The target is an acyl-CoA thioesterase domain-containing protein from Rhodococcus.

Target sequence: MATPPEFDVWIRLLTDLDFTAQERAAVLLDALPPGLFATLTMPVAIPTIEFTAHFTPEHLTADPRTLSPWYRLRHGTAWATDTLCVDESELFDSTGRLAARARQLRRILS

Starting nanobody, numbered sequentially rather than by an antibody scheme: QVQLVESGGGLVQPGRSLRLSCAASGYTFSSPGRAWYRQAPGKQRELVASIWSSGLIVYADSVKGRFTISRDNGKNTVYLQMNSLKPEDTAVYYCNVPYSPYWGQGTQVTVSS

A model of the two together, with the target as the first chain:
Amino acid sequence: MATPPEFDVWIRLLTDLDFTAQERAAVLLDALPPGLFATLTMPVAIPTIEFTAHFTPEHLTADPRTLSPWYRLRHGTAWATDTLCVDESELFDSTGRLAARARQLRRILS
Amino acid sequence: QVQLVESGGGLVQPGRSLRLSCAASGYTFSSPGRAWYRQAPGKQRELVASIWSSGLIVYADSVKGRFTISRDNGKNTVYLQMNSLKPEDTAVYYCNVPYSPYWGQGTQVTVSS
Repeated sequence: MATPPEFDVWIRLLTDLDFTAQERAAVLLDALPPGLFATLTMPVAIPTIEFTAHFTPEHLTADPRTLSPWYRLRHGTAWATDTLCVDESELFDSTGRLAARARQLRRILS
Repeated sequence: QVQLVESGGGLVQPGRSLRLSCAASGYTFSSPGRAWYRQAPGKQRELVASIWSSGLIVYADSVKGRFTISRDNGKNTVYLQMNSLKPEDTAVYYCNVPYSPYWGQGTQVTVSS
């Protein structure tokens, strides 16, 4: 098992009327910074180099109008250097079922 | 330069409520968000809640259903309504502009009998 996540949170968007379930999940998967950024001493840009998400079949076909807007997001840094970091995330629907997993490579500009 | 000032902390009994405020002054970004963190003695600072102009709302699992974050755009102020407080909520609470080193000085919340 990987290290405990820096973020274990409930998350939602208030305005997503036109999003599919997949689009909603994708936005939420990209919502949080690496946890290490809580220790910053200056503003830092962290553009995404690569983002990969895998959605469960059930969530890909779900009607977003019938889903709870709340998801649980477990999000942490898998590894980091002075210039790069990789985040890993698991997104669960309100009933505790996995909706998606993601991995994001970011550049740390400073 | 952004200044963040927290207020509303105090000593309360378990089960009671407090409302924290975070007022921003000086240069305010068209910043998309504001966050509350807390730090108990000997522990790492942890995210409690955040609110974003995009409509994104985030809560730590330990506070969801008990705490409510909100904003008053006219006053450039973000609030944290803390209901059903528990001894485990005892910490210094900090306001932060996400992705930046801008933090308030903190306000102490102590929940004990």

All structures and binding changes described here come from a model's predictions for each variant, not from measurements.

## Trial 1: Position 59

The first change was tyrosine 59 to glycine, in the binder's CDR2 loop. The tyrosine lay against the target's Trp70 and made a backbone hydrogen bond with its Trp10. The predictions marked this as a likely setback, and a large one. Glycine kept the hydrogen bond but lost Trp70, and the salt bridge from binder Asp61 to target Arg72 disappeared. The aromatic ring probably helped seat this whole stretch.

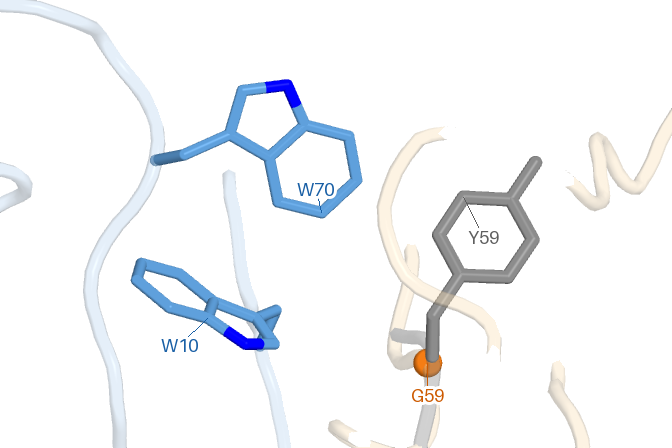
Tyrosine 59 to glycine near Trp10 and Trp70, with the old side chain in gray, the new one in orange and target residues in blue. These views use one predicted model apiece and draw its polar contacts as dashes; only those that persist from model to model count as bonds in the text.

## Trial 2: Position 100

Serine 100 to arginine altered a CDR3 residue that only grazed the target's Pro43. With this change, the binder was predicted to roughly match the parent sequence, which stayed in place. Arginine merely brushed target Phe37 and Pro43, nonpolar residues that offered its charge no partner.

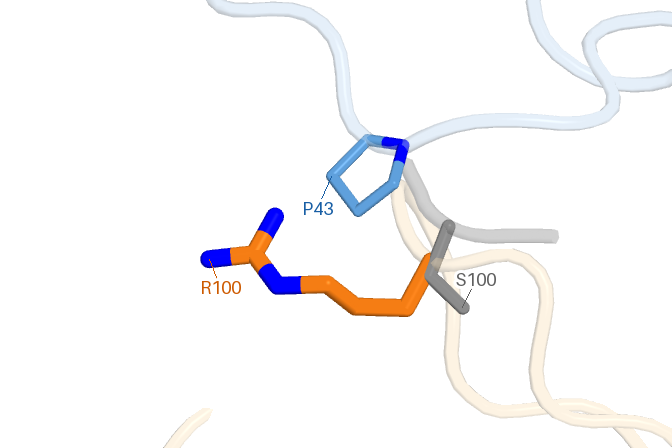
Serine 100 to arginine beside the target's Pro43.

## Trial 3: Position 101

Next came proline 101 to glycine, in CDR3, where the proline rested on a target loop at Thr41, Met42 and Pro43. In a word, the prediction was better, and Gly101 joined the parent sequence. Glycine only skimmed target Leu40, Thr41 and Met42, so its own contacts did not explain the gain. Removing proline's rigid ring may have let CDR3 settle more comfortably.

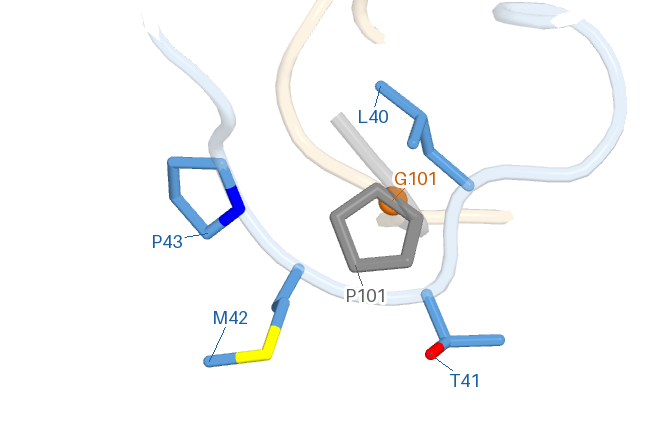
Proline 101 to glycine beside the target's Leu40, Thr41, Met42 and Pro43.

## Trial 4: Position 29

Phenylalanine 29 to isoleucine changed a CDR1 residue that had no consistent contact with the target. Compared with the parent sequence, the variant showed essentially no change in predicted affinity and was not kept. Isoleucine also stayed clear of the interface, which probably explains the indifference.

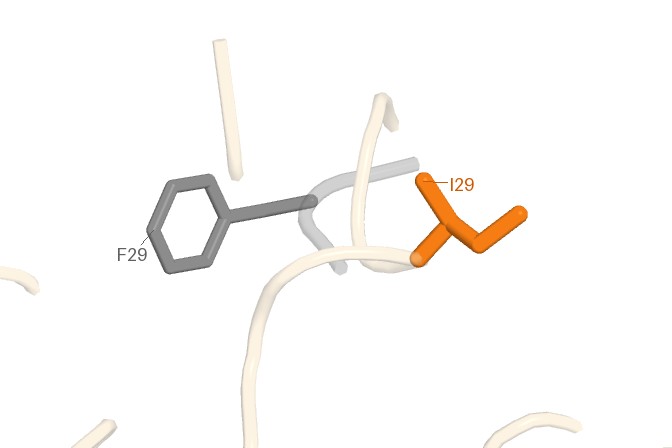
Phenylalanine 29 to isoleucine, with the old binder laid onto the new pose and no target residue close enough to draw.

## Trial 5: Positions 54 and 56

This trial combined serine 54 to tyrosine with leucine 56 to lysine, both in CDR2. The serine lightly touched target Leu13 and Thr15, while the leucine nestled against target Ile11, Leu13 and Ala31. The pair was a major predicted setback, and the model could not place the variant reliably on the target. Forcing a charged lysine into a hydrophobic patch is a plausible cause, though the bulky tyrosine could also have contributed.

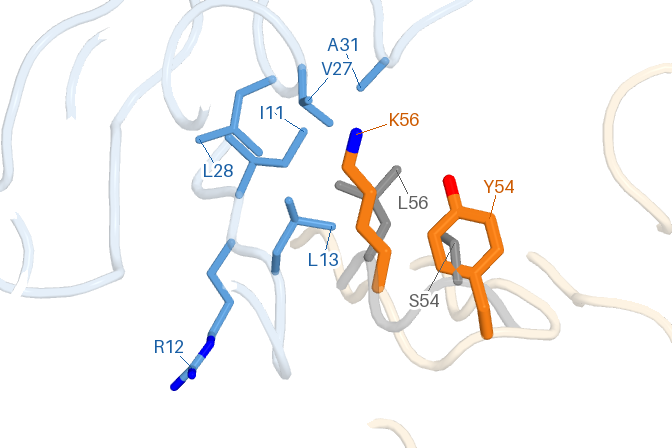
Serine 54 to tyrosine and leucine 56 to lysine, laid onto the earlier design's pose near target Ile11, Leu13, Leu28 and Ala31.

## Trial 6: Position 59

Tyrosine 59 to glycine was tried again, now alongside Gly101. The tyrosine still leaned on target Trp70 and bonded through its backbone to target Trp10. The parent sequence was predicted to remain by far the better binder. Once more the backbone bond survived and the Trp70 contact vanished. This time binder Asp61 kept its salt bridge, which points to the missing ring as the common cause.

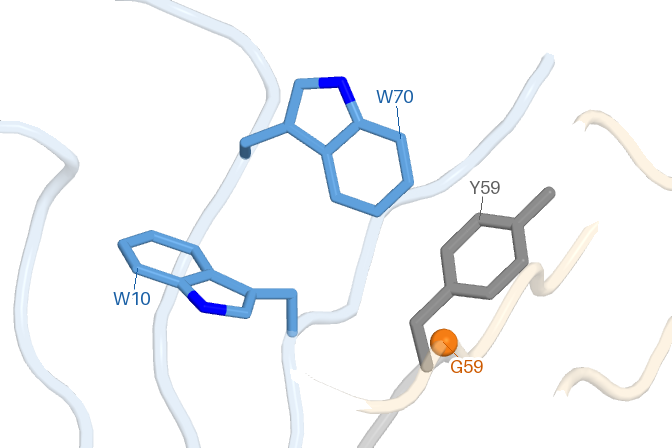
Tyrosine 59 to glycine beside the target's Trp10 and Trp70.

## Trial 7: Positions 52 and 56

Tryptophan 52 to isoleucine and leucine 56 to isoleucine were made together in CDR2. The tryptophan had no stable target contact, and the leucine sat against target Ile11, Leu13 and Ala31. The computed verdict was better, and both changes entered the parent sequence.

Ile52 reached target Ala31, while Ile56 kept leucine's partners and added Leu28 on a target helix. Binder Tyr102 also settled onto target Pro43. Compact, branched side chains seemed to suit this nonpolar surface, but neither change was tested alone.

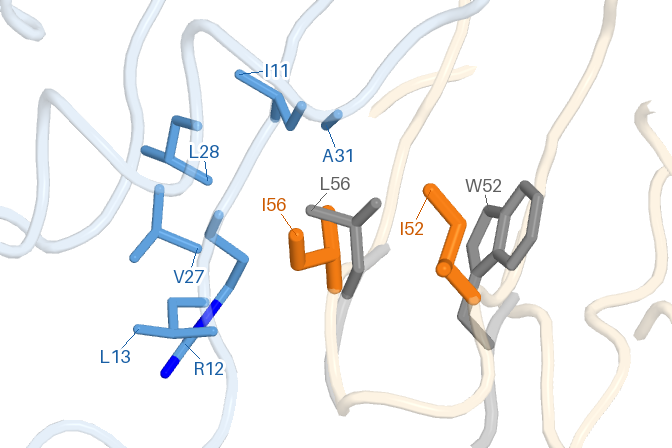
Tryptophan 52 to isoleucine and leucine 56 to isoleucine near the target's Ile11, Leu13, Leu28 and Ala31.

## Trial 8: Position 100

Serine 100 to arginine returned on the updated binder, where the serine skimmed target Met42 and Pro43. Relative to the parent sequence, predicted affinity was about the same, and serine stayed. Arginine made the same faint contacts, suggesting that this side chain pointed mostly toward solvent.

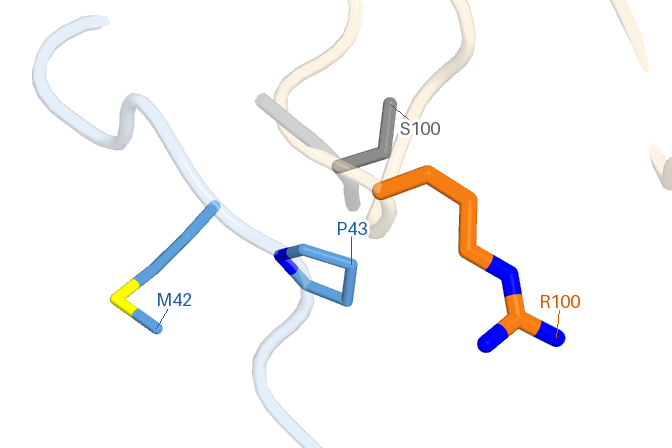
Serine 100 to arginine beside the target's Met42 and Pro43.

## Trial 9: Position 58

Valine 58 to alanine shortened a CDR2 side chain that rested on Val9 and Ile11 of a target strand. The model rated it a likely improvement, and Ala58 became part of the parent sequence.

Alanine kept both partners. Elsewhere, binder Gln44 met target Pro5, binder Ile57 leaned onto target Arg12, and binder Pro98 reached target Pro33, although binder Ile56 lost target Leu28. The smaller side chain may have let the proteins sit more snugly together.

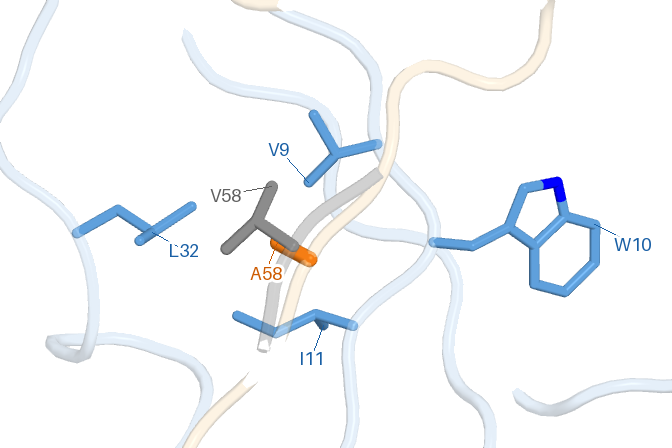
Valine 58 to alanine near the target's Val9, Trp10, Ile11 and Leu32.

## Trial 10: Position 56

Isoleucine 56 to tryptophan put a large aromatic where the binder met target Ile11, Leu13 and Ala31. The parent sequence was expected to stay the better binder. Tryptophan held those contacts and added target Leu32, but binder Tyr37, Gln44 and Pro98 lost their respective holds on target Ala38, Pro5 and Pro33. The extra bulk probably nudged the binder out of position.

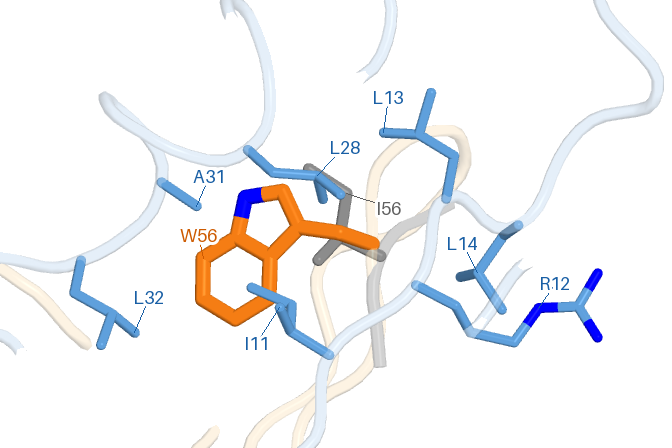
Isoleucine 56 to tryptophan among the target's Ile11, Leu13, Ala31 and Leu32.

## Trial 11: Position 56

Isoleucine 56 to phenylalanine placed a smaller ring at the same site, against target Ile11, Leu13 and Ala31. Summed up in a word, the prediction was worse. Phenylalanine also reached target Leu32, and binder Gln44 and Pro98 again lost their partners. Both aromatics gained contact locally while giving it up elsewhere, suggesting that the site had limited room.

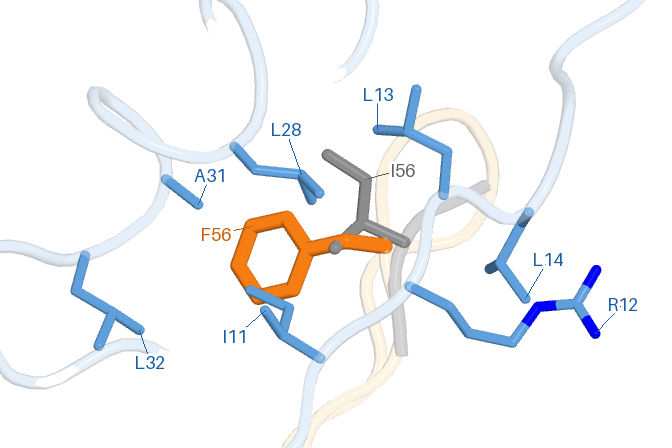
Isoleucine 56 to phenylalanine among the target's Ile11, Leu13, Ala31 and Leu32.

## Trial 12: Positions 55 and 57

Glycine 55 to arginine was paired with isoleucine 57 to valine in CDR2. The glycine made a backbone hydrogen bond with target Leu14. The isoleucine made one with target Arg12 and lay against both Arg12 and Leu14. Compared with the parent sequence, the variant lost predicted affinity.

All those local contacts persisted, while binder Tyr37, Gln44 and Pro98 slipped off the target. Valine may have covered less surface, or the new arginine may have been repelled by target Arg12, but the contacts did not settle the question.

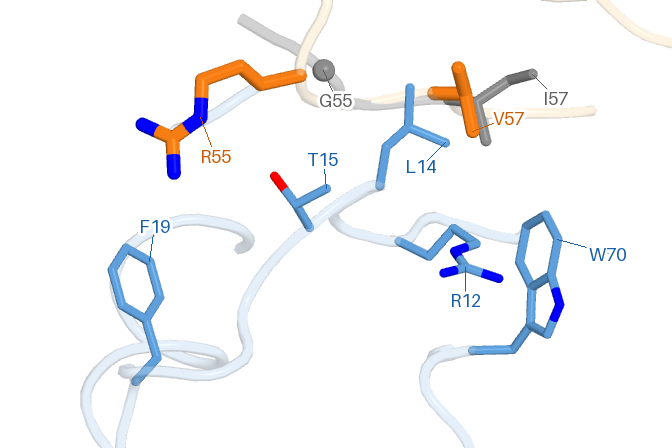
Glycine 55 to arginine and isoleucine 57 to valine near the target's Arg12, Leu14, Thr15 and Trp70.

## Trial 13: Position 99

Tyrosine 99 to glycine removed a CDR3 ring that lay across target Leu32, Pro33 and Phe37 and hydrogen-bonded to the Leu32 backbone. The predictions made this a likely setback. Glycine lost the bond and only brushed target Phe37, Leu40 and Val44. Tyrosine probably suited this spot by covering a nonpolar surface while also satisfying a polar backbone group.

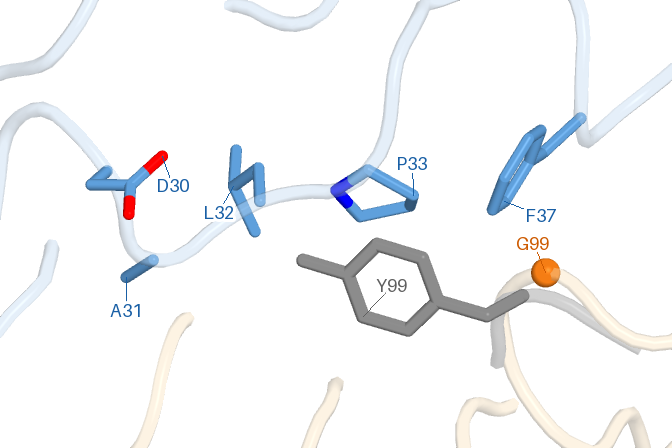
Tyrosine 99 to glycine near the target's Leu32, Pro33 and Phe37.

## Trial 14: Position 50

Serine 50 to aspartate introduced a negative charge in CDR2, at a position just touching target Leu32. The parent sequence was predicted to outperform this variant. Aspartate made the same light contact. Binder Ile52 and Ile56 gained hydrophobic contacts, but Gln44 and Pro98 lost theirs. Holding a charge beside a leucine, with no partner to offset the loss of water, may have been the cost.

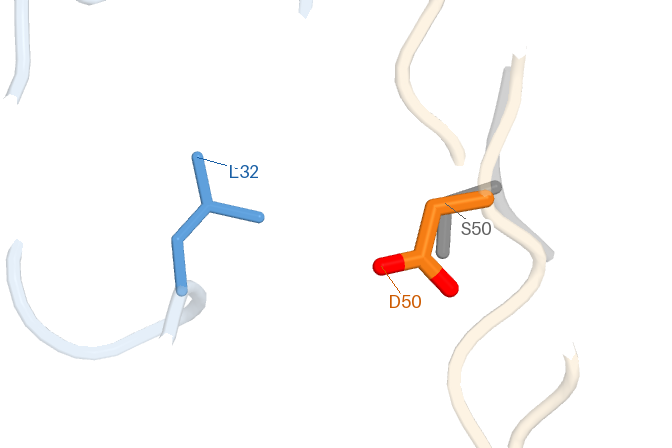
Serine 50 to aspartate beside the target's Leu32.

## Trial 15: Position 55

Glycine 55 to leucine added a side chain to the CDR2 residue whose backbone bonded to target Leu14. The one-word prediction was neutral, and glycine stayed. Leucine preserved the hydrogen bond and gained nothing, so its side chain probably pointed away from the interface.

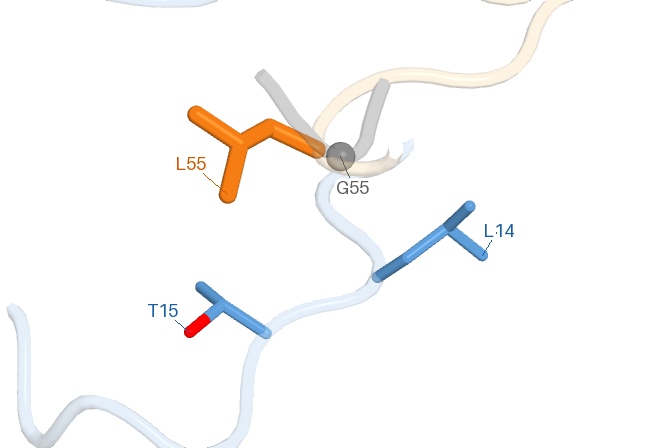
Glycine 55 to leucine beside the target's Leu14 and Thr15.

## Trial 16: Positions 99 and 102

Tyrosine 99 to phenylalanine came with tyrosine 102 to valine, both in CDR3. Tyr99 covered target Leu32, Pro33 and Phe37 and bonded to the Leu32 backbone, while Tyr102 rested on target Pro43. Against the parent sequence, the variant showed a drop in computed affinity.

Phe99 kept the ring contacts and added target Ala31 but, lacking a hydroxyl, made no hydrogen bond. Val102 scarcely reached Pro43. Either loss could account for the result.

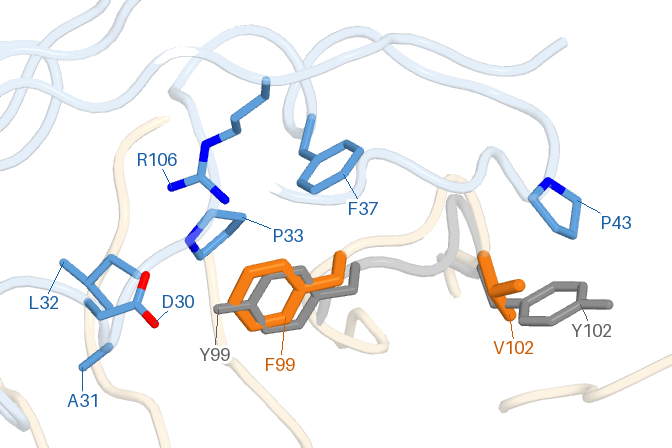
Tyrosine 99 to phenylalanine and tyrosine 102 to valine near the target's Leu32, Pro33, Phe37 and Pro43.

## Trial 17: Positions 57 and 100

Isoleucine 57 to tyrosine was combined with serine 100 to leucine. The isoleucine lay against target Arg12 and Leu14 and bonded to the Arg12 backbone, while the serine grazed target Met42 and Pro43. Together they were a severe predicted setback.

Tyr57 kept the backbone bond and Leu14 but no longer lay against Arg12, and Leu100 only skimmed target Phe37 and Pro43. Binder Pro98 and Trp103 lost target Pro33 and Ala38. Since position 100 had tolerated arginine, crowding by the tyrosine is the likelier culprit, though this was not isolated.

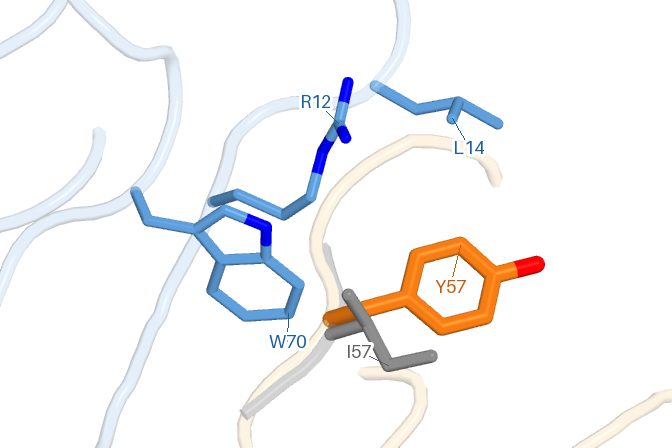
Isoleucine 57 to tyrosine near the target's Arg12, Leu14 and Trp70.

## Trial 18: Position 55

Glycine 55 to aspartate placed a charge on the residue that paired with the backbone of target Leu14. The variant was expected to bind about as well as the parent sequence and was not kept. The hydrogen bond held, as it had with leucine and arginine, suggesting that this position contributed mainly through its backbone.

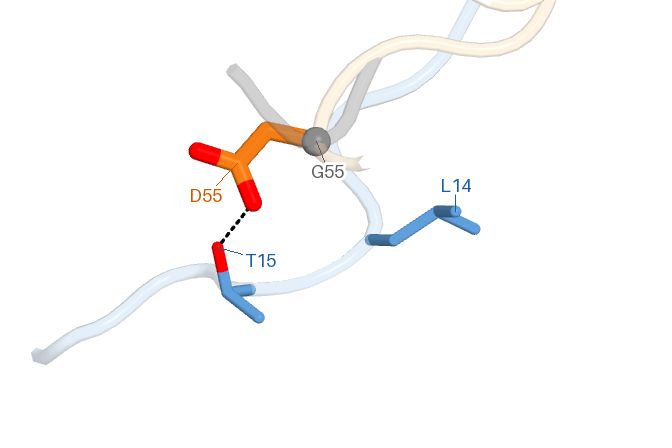
Glycine 55 to aspartate beside the target's Leu14 and Thr15.

## Trial 19: Position 101

Glycine 101 to proline restored the starting residue in CDR3, where glycine lightly touched target Leu40, Thr41 and Met42. In a word, the modelled result was worse, so glycine stayed. Proline regained its hold on target Thr41, Met42 and Pro43, but binder Tyr37, Gln44 and Pro98 lost their contacts. As in trial 3, backbone freedom here seemed to matter more than local contact.

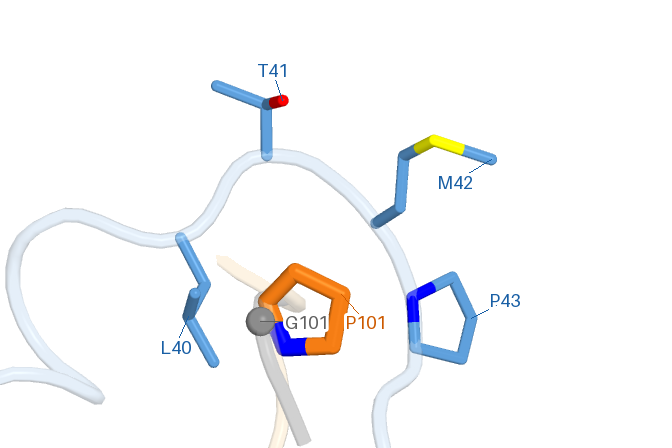
Glycine 101 to proline beside the target's Leu40, Thr41, Met42 and Pro43.

## What this target wants

The best design was the one from trial 9, carrying tryptophan 52 to isoleucine, leucine 56 to isoleucine, valine 58 to alanine and proline 101 to glycine. It was predicted to bind far better than the starting nanobody, with a confidently modelled interface.

Final sequence: QVQLVESGGGLVQPGRSLRLSCAASGYTFSSPGRAWYRQAPGKQRELVASIISSGIIAYADSVKGRFTISRDNGKNTVYLQMNSLKPEDTAVYYCNVPYSGYWGQGTQVTVSS

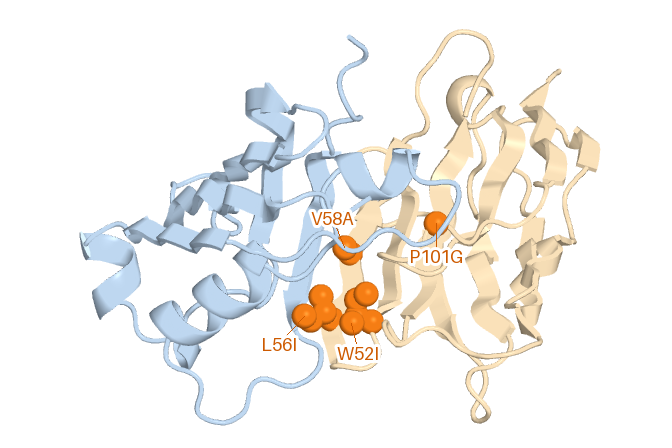
The final complex, with the target in pale blue, the binder in pale orange and the side chains that differ from the start as orange spheres.

The predictions favored a binder that ran alongside the target's strand, with backbone hydrogen bonds from binder positions 55, 57, 59 and 61 to target Leu14, Arg12, Trp10 and Asp8. Along that stretch, they favored tyrosine at 59 against target Trp70, a small alanine at 58, and compact hydrophobic residues at 52, 56 and 57, though the evidence for 52 and 57 came only from paired changes. Binder Asp61 added a salt bridge to target Arg72, and binder Lys64 lay against target Trp10 and Trp70, but neither was varied.

In CDR3, the predictions favored tyrosine at 99 over target Leu32, Pro33 and Phe37, and a flexible glycine at 101. Tyrosine at 102, against target Pro43, also looked worth keeping. Binder positions 29, 55 and 100 tolerated the single changes tried.

The predictions disfavored stripping the ring from 59 or 99, aromatic bulk at 56 and perhaps 57, proline at 101, and charge against the hydrophobic patch at 50 and probably 56. Above all, they favored side chains that let the whole interface settle over those that only added contact at their own position.